Variant by variant: a minibinder against alpha-ribazole phosphatase

The target is alpha-ribazole phosphatase from Carboxylicivirga.

Target sequence: MMEIWLIRHTTPRVDKGTCYGQLDVPLTDRFIDEAEAIRKQLPGGLFDAVYTSPLSRCTRLTKLLFASQEDLTEHRIMELNFGQWEGMAWESIDADLLKQWGDNFLTQAPPDGEHFNQLLMRVNSFMDELLLNQHTKVAVVTHSGVIRALLSRFLSIPASKVFSLELSYGAMVKIIIHTPDYQQVKFIKG
Starting binder sequence: MSSKSFIEYFREIMRIIRETKELIRQLERAGGDRERKRELLRSMRSALERMRELLEEMERDGGSRQAIILANYRDDYEDFRDILRRAQRRLDN

Structure prediction before any mutation:
Amino acid sequence: MMEIWLIRHTTPRVDKGTCYGQLDVPLTDRFIDEAEAIRKQLPGGLFDAVYTSPLSRCTRLTKLLFASQEDLTEHRIMELNFGQWEGMAWESIDADLLKQWGDNFLTQAPPDGEHFNQLLMRVNSFMDELLLNQHTKVAVVTHSGVIRALLSRFLSIPASKVFSLELSYGAMVKIIIHTPDYQQVKFIKG
Amino acid sequence: MSSKSFIEYFREIMRIIRETKELIRQLERAGGDRERKRELLRSMRSALERMRELLEEMERDGGSRQAIILANYRDDYEDFRDILRRAQRRLDN
Repeated sequence: MMEIWLIRHTTPRVDKGTCYGQLDVPLTDRFIDEAEAIRKQLPGGLFDAVYTSPLSRCTRLTKLLFASQEDLTEHRIMELNFGQWEGMAWESIDADLLKQWGDNFLTQAPPDGEHFNQLLMRVNSFMDELLLNQHTKVAVVTHSGVIRALLSRFLSIPASKVFSLELSYGAMVKIIIHTPDYQQVKFIKG
Repeated sequence: MSSKSFIEYFREIMRIIRETKELIRQLERAGGDRERKRELLRSMRSALERMRELLEEMERDGGSRQAIILANYRDDYEDFRDILRRAQRRLDN
């Protein structure tokens, strides 16, 4: 049996209406308070492994939450790469291109970015490796797109439907793998 | 009930985002004027209620096809809600 604790980073300091994914945006001045709210929901004791996206909004949260143990940087759990759209206001992106992309986001990428099926592939590659370990309790500090990808995997939710799942900044989801054929999902926070 | 196109929804949400950002700037500059702050917070609350309604309409009209864009606007909406909540608490003390 393995428990996987998925944690979405806290609120980033980025202008509202801005497209970002792999752009390395900083955190708000509310970071400490938001991180404390997450910490209160974590179990006591050590995790067998702690993985973090390399983006600073995840690594800073990881260092605060898991200061007593080492963490592992994992590039496959970075957010979607929006390519040329990174840092642009949504309203400055060509509206017809944006609509076409939004209608087909599984297979169409932003210019120089990645489409969502590419994110699913790299996240599933990470998860395939993780599940080979003898760990019983693992933490994964990452982004909402990645958590949605994992929920799609474990609950067999069509990938086109996963953005209907609401995940707030600082959200925490626990996946309990009892057997290869039976998993539970618990929404712990937000 | 809505016949709005994606472009019309997009335009309206971005208008509300710009309006709310301006209300926040005015709130930061109101100093100790408590009555002005109350007025600004009421305006923010109204703008965010309309944003919530538009997001719900977009979801109903478009289903899952635009959900990745909607998720980004929901993130903005929730952060604005937290800002409003914090500002209201400061005013009530």

All structures here are computer models, and all binding effects are predictions scored from those modelled interfaces, not measurements.

1. What happens when an acidic residue in the binder's helix 3 becomes a hydrophobic one, p.Asp76Met? Prediction: the variant is predicted to bind far worse, so the incumbent stays. Asp76 packs on the target's Lys16, and its side chain hydrogen-bonds to the backbone of the target's Gly17. Met76 only packs on Gly17. The likely reason is that methionine offers neither a charge for Lys16 nor that hydrogen bond. New contacts from the binder's Lys21 and Gln66 don't make up for it.

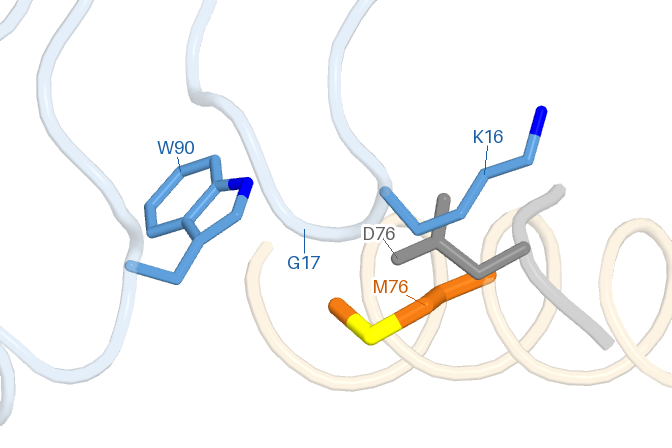
Close-up of p.Asp76Met, with the old side chain in gray, the new one in orange, and the target's Lys16, Gly17 and Trp90 in blue. These views use one predicted model apiece and draw its polar contacts as dashes; only those that persist from model to model count as bonds in the text.

2. Does a nearby acid in helix 3 need its charge, or will an amide do, as in p.Asp79Gln? Prediction: the swap is tolerated, scoring about level with the incumbent, which is kept. Asp79 forms salt bridges with the target's Lys16 and Arg30. Gln79 loses both, but packs on the target's Thr11, Lys16 and Tyr169. Perhaps this polar, slightly longer side chain makes up in packing what it gives up in charge.

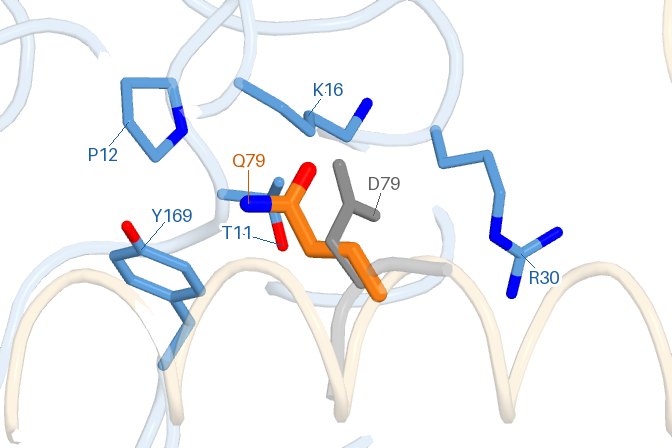
Close-up of p.Asp79Gln with the target's Thr11, Pro12, Lys16, Arg30 and Tyr169.

3. Can a positive charge in the binder's helix 1 exploit an acid on the target, as p.Met14Arg would allow? Prediction: the modelled interface neither improves nor deteriorates noticeably, and the incumbent remains. Met14 packs on the target's Glu91; Arg14 does too, and adds a salt bridge. However, the binder's Arg18 loses its own salt bridge with Glu91. The net effect is probably a trade, with one arginine replacing another at the same acid.

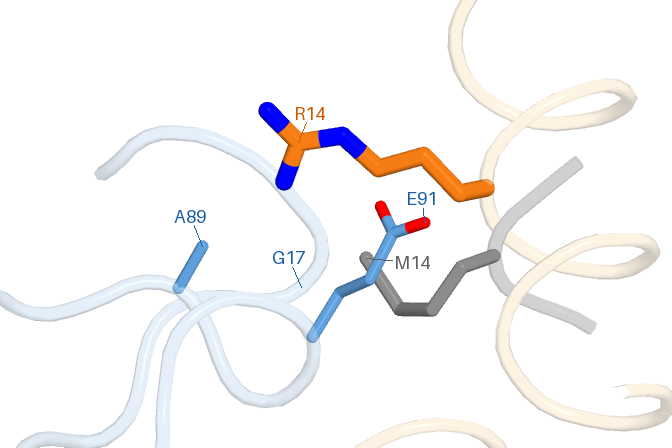
Close-up of p.Met14Arg with the target's Gly17, Ala89 and Glu91.

4. How much does the shape of a hydrophobic side chain matter toward the end of helix 3, in p.Ile83Met? Prediction: the variant is on a par with the incumbent by the score and is not carried forward. Ile83 makes only marginal contact with the target's Lys16 and Arg30, and Met83 grazes Arg30 alone. One hydrophobic residue replaces another where there is little contact to lose, which probably explains the flat result.

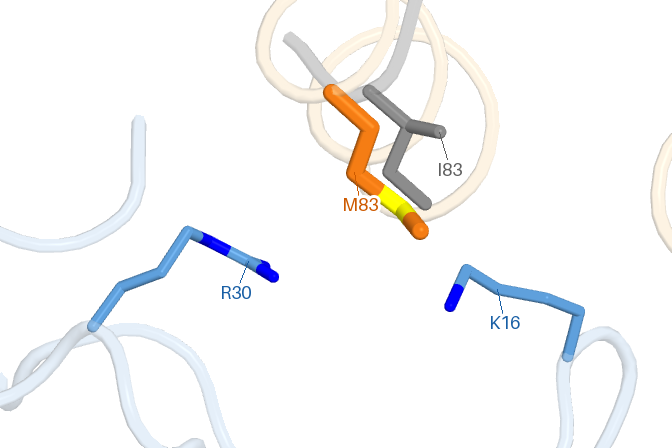
Close-up of p.Ile83Met with the target's Lys16 and Arg30.

5. Could a long, charged side chain stand in for an aromatic one in the middle of helix 1, p.Phe10Arg? Prediction: the swap is predicted to be severely damaging, and the incumbent stands. Phe10 packs on the target's Trp90, Glu91 and Leu98. With Arg10, the model no longer settles on a trustworthy placement of the binder, so there are no new contacts to interpret. A plausible reading is that arginine cannot replace the aromatic, hydrophobic surface that phenylalanine offers Trp90 and Leu98.

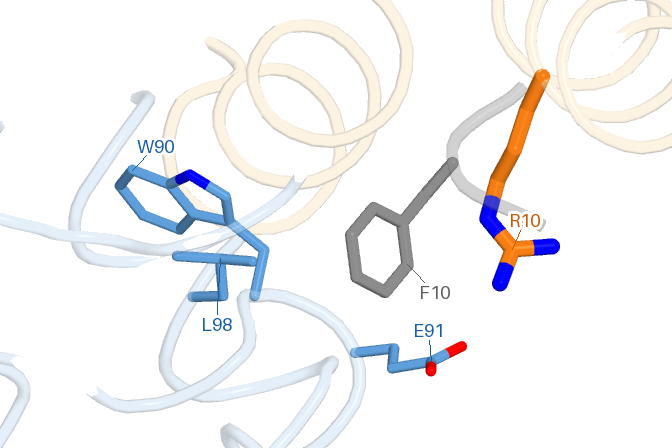
Close-up of p.Phe10Arg, with the variant laid onto the earlier design's pose, and the target's Trp90, Glu91 and Leu98.

6. What do four swaps do together: p.Arg65Lys in a loop, with p.Ala67Gly, p.Asn72Ser and p.Asp82Thr in helix 3? Prediction: the set is predicted to bind better and becomes the new incumbent. Some contacts shrink: Lys65 loses Arg65's salt bridge with the target's Asp103, Gly67 only grazes Phe163, and Thr82 packs on Arg30 without Asp82's salt bridge. Others grow: Ser72 keeps packing on the target's Trp90 and adds a hydrogen bond to it, while the binder's unchanged Gln66 gains hydrogen bonds to Asp103 and the backbone of Lys99. These polar gains may outweigh the losses, but no single swap can be credited.

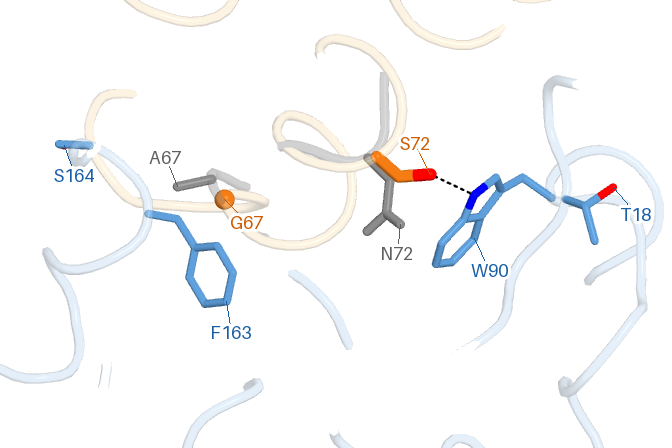
Close-up of p.Asn72Ser and p.Ala67Gly with the target's Thr18, Trp90, Phe163 and Ser164.

7. Would an acid in helix 1 suit the target's Lys16 better than a hydrophobic residue, as in p.Ile17Asp? Prediction: the variant is predicted to destabilize the complex, and the incumbent is retained. Both Ile17 and Asp17 pack on Lys16, yet no salt bridge appears. Elsewhere, the binder's Phe10 loses its packing on the target's Leu98, and Gln66 loses its hydrogen bond to the backbone of Lys99. Aspartate's smaller, less hydrophobic side chain may be the cause, though the local contacts alone don't settle it.

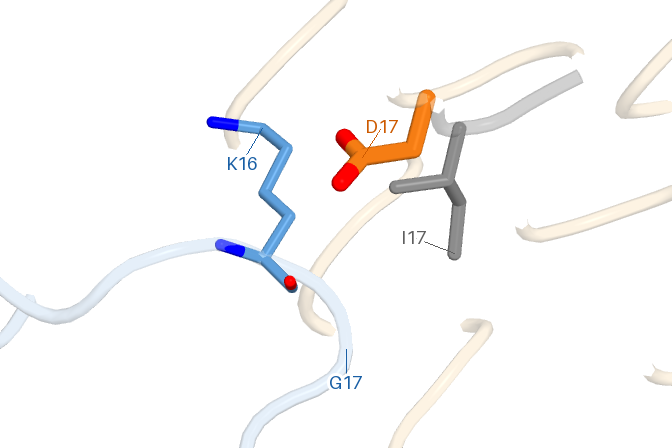
Close-up of p.Ile17Asp with the target's Lys16 and Gly17.

8. Can more aromatic surface and an extra acid help, with p.Phe10Tyr in helix 1, p.Ser64Asp and p.Lys65Tyr in the loop, and p.Ala71Phe in helix 3? Prediction: the combination is inferior by the score, and the incumbent holds. There are gains: Asp64 forms a salt bridge with the target's Lys161, and Tyr65 packs on Gly102 and Asp103. But Tyr10 no longer packs on Trp90, and Phe71 leaves Phe163 for Arg8, Ser144, Arg148 and Leu167. Gln66 also loses hydrogen bonds to Asp103 and the backbone of Lys99. Bulk at position 71 may disturb the fit, but the swaps can't be separated.

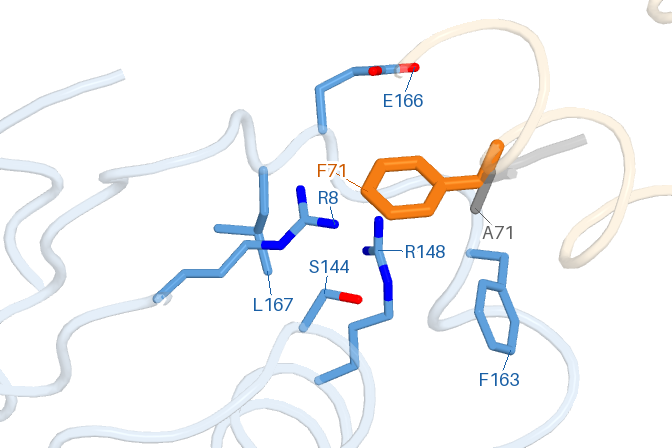
Close-up of p.Ala71Phe with the target's Arg8, Ser144, Arg148, Phe163, Glu166 and Leu167.

9. Does it matter which of two equally sized hydrophobic residues sits in helix 3, p.Ile69Leu? Prediction: the swap is advantageous, and Leu69 joins the incumbent. The contacts don't explain why. Ile69 packs on the target's Trp90, Leu98 and Trp101, whereas Leu69 packs on Trp90 only, and the binder's Arg86 loses a salt bridge with Asp33. Leucine branches at a different point from isoleucine, so a subtler difference in fit is possible.

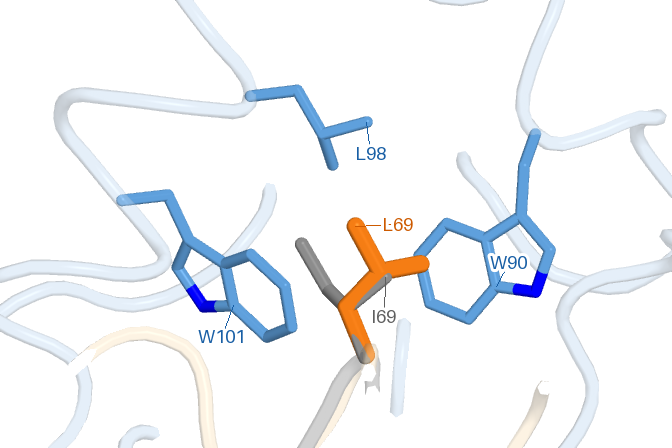
Close-up of p.Ile69Leu with the target's Trp90, Leu98 and Trp101.

10. Is lysine any more acceptable than arginine in the middle of helix 1, p.Phe10Lys? Prediction: the complex is predicted to be strongly destabilized, and the incumbent is unchanged. Phe10 now packs on the target's Trp90, Glu91, Ala95 and Leu98. As with Arg10, the model finds no reliable placement for the variant. The shared result suggests that a flexible, charged chain is a poor substitute for an aromatic ring here, even with Glu91 nearby.

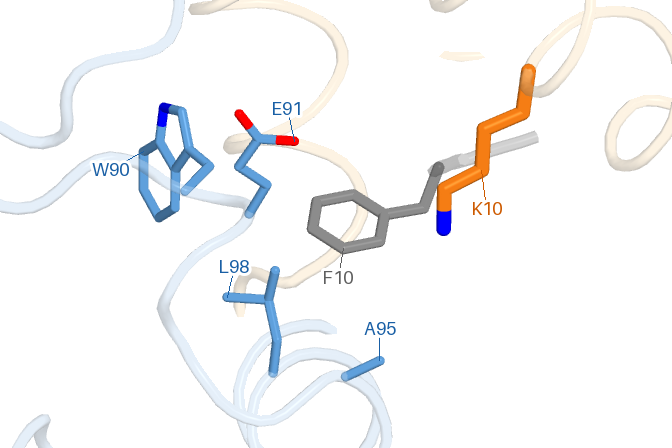
Close-up of p.Phe10Lys, with the variant laid onto the earlier design's pose, and the target's Trp90, Glu91, Ala95 and Leu98.

11. Can an aromatic ring replace an amide in the loop before helix 3, p.Gln66Tyr? Prediction: the modelled interface deteriorates, and the incumbent stays in place. The side chain of Gln66 hydrogen-bonds to the backbone of the target's Lys99; the residue also hydrogen-bonds to Asp103, packs on Gly102 and shares a backbone-to-backbone hydrogen bond with it. Tyr66 keeps no lasting contact with the target. Probably the bulkier ring does not fit where the amide does.

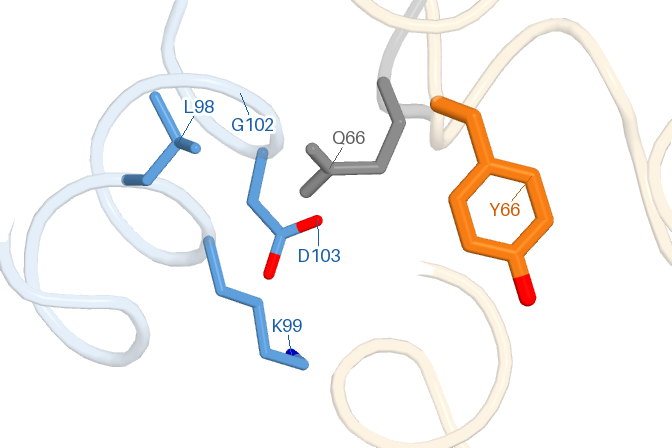
Close-up of p.Gln66Tyr with the target's Leu98, Lys99, Gly102 and Asp103.

12. How does a mixed set fare: p.Arg18Asn in helix 1, with p.Ile68Leu, p.Ala71Tyr and p.Arg86Gln in helix 3? Prediction: the variant is predicted to bind worse, leaving the incumbent as it was. Asn18 replaces a salt bridge with the target's Glu91 by a hydrogen bond. Leu68 keeps Trp101, Phe105 and Phe163 but loses Phe82. Tyr71 still packs on Phe163 and adds a hydrogen bond to the target's Glu79, while Gln86 still packs on Arg30. The weaker charge pairing at Glu91 may contribute, but the set hides each swap's share.

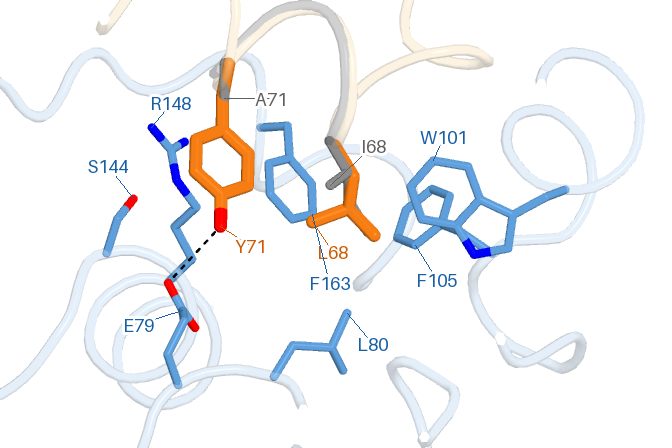
Close-up of p.Ile68Leu and p.Ala71Tyr with the target's Glu79, Leu80, Trp101, Phe105, Ser144, Arg148 and Phe163.

13. Does the binder need its lysine near the end of helix 1, or will p.Lys21Ser do? Prediction: the swap is tolerated with no real change, and the incumbent is kept. Lys21 packs on the target's Lys16; Ser21 barely reaches it. Because both lysines are positively charged, little favorable interaction is probably lost.

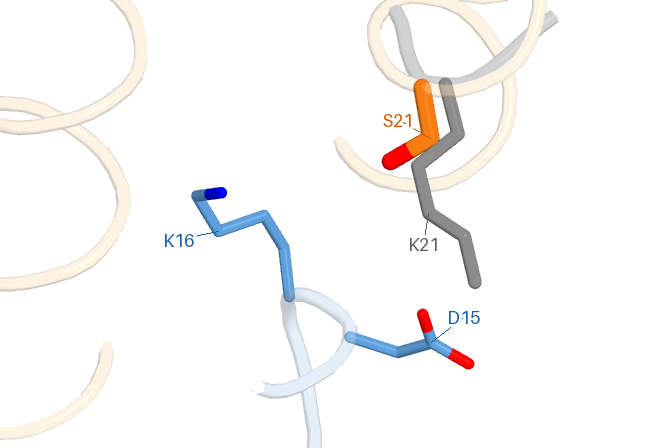
Close-up of p.Lys21Ser with the target's Asp15 and Lys16.

14. What does reversing a charge in helix 2 do, p.Glu53Arg? Prediction: the score hardly moves, and the incumbent continues. Neither Glu53 nor Arg53 has a steady contact with the target, which likely explains the result. The binder's Ile7 does lose its packing on the target's Ala95, without a clear predicted cost.

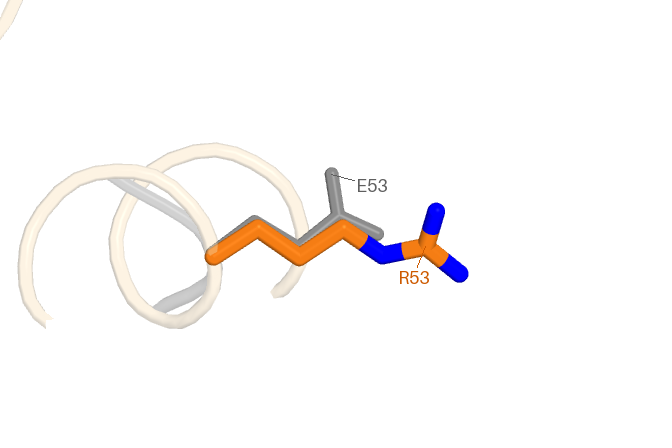
Close-up of p.Glu53Arg, where no target residue is close enough to be drawn.

15. And a new positive charge near the start of the chain, p.Ser3Arg? Prediction: this is another neutral swap, and it is not adopted. Ser3 lies in a loop without steady contact with the target, and Arg3 finds none either. The added charge probably has no partner within reach.

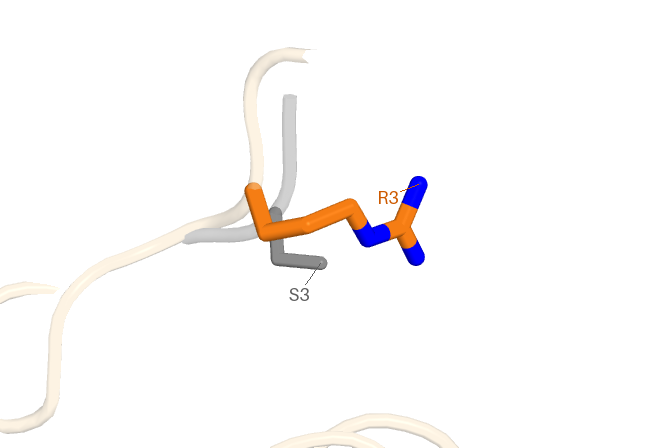
Close-up of p.Ser3Arg, where no target residue is close enough to be drawn.

16. Can other hydrophobic residues do the same work, with p.Phe6Met, p.Ile7Leu and p.Met14Leu in helix 1, plus p.Arg74Ile in helix 3? Prediction: the set is far inferior by the score, and the incumbent survives. Met6 loses Phe6's packing on the target's Leu98 and Lys99, and Leu7 only brushes Ala95. Leu14 still packs on Glu91, but Ile74 gives up Arg74's salt bridge with Glu166. Losing an aromatic ring and a charge pair together may explain the drop, though neither is isolated.

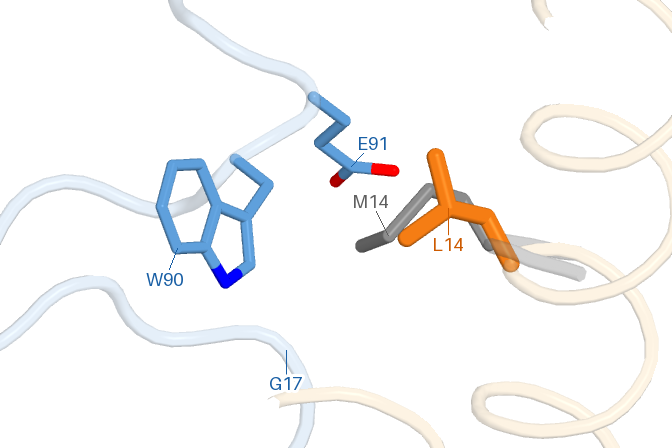
Close-up of p.Met14Leu with the target's Gly17, Trp90 and Glu91.

The overall best design is therefore the incumbent set by p.Ile69Leu, which also carries Lys65, Gly67, Ser72 and Thr82. It is predicted to bind better than the starting binder.

Final binder sequence: MSSKSFIEYFREIMRIIRETKELIRQLERAGGDRERKRELLRSMRSALERMRELLEEMERDGGSKQGILLASYRDDYEDFRTILRRAQRRLDN

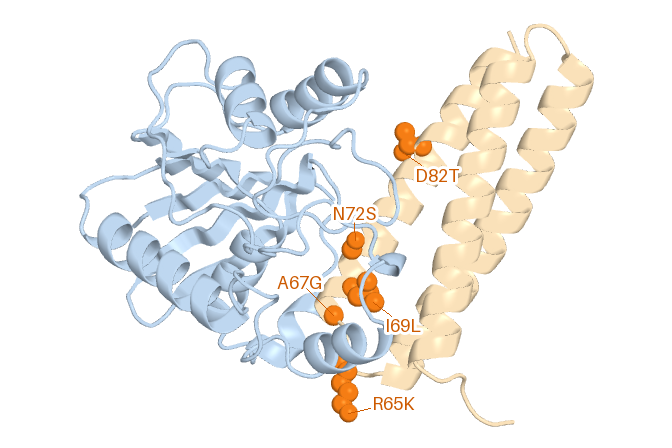
The whole final complex, with the target in pale blue, the binder in pale orange, and the side chains that differ from the start as orange spheres.

What does this target want from a binder? The predictions favor an aromatic, hydrophobic residue at binder position 10, against the target's Trp90 and Leu98; lysine and arginine there are the clearest things to avoid. They favor keeping Asp76, which meets Lys16 and the backbone of Gly17, over methionine. At position 66, glutamine suits the polar stretch from Lys99 to Asp103 better than tyrosine. At position 17, isoleucine is preferred to aspartate, even beside a lysine. At position 69, leucine beats isoleucine, for reasons the contacts don't show.

Other lessons are less certain. Ser72 looks well matched to Trp90, but it arrives with three other swaps. Phenylalanine and tyrosine at position 71 appear only in losing sets, so keeping the small alanine is the cautious choice. Phe6 and Arg74 also seem worth keeping, though they are tested only together. Positions 3, 14, 21, 53, 79 and 83 each tolerate the single swap tried, which makes them likelier places to vary the sequence than to gain predicted affinity.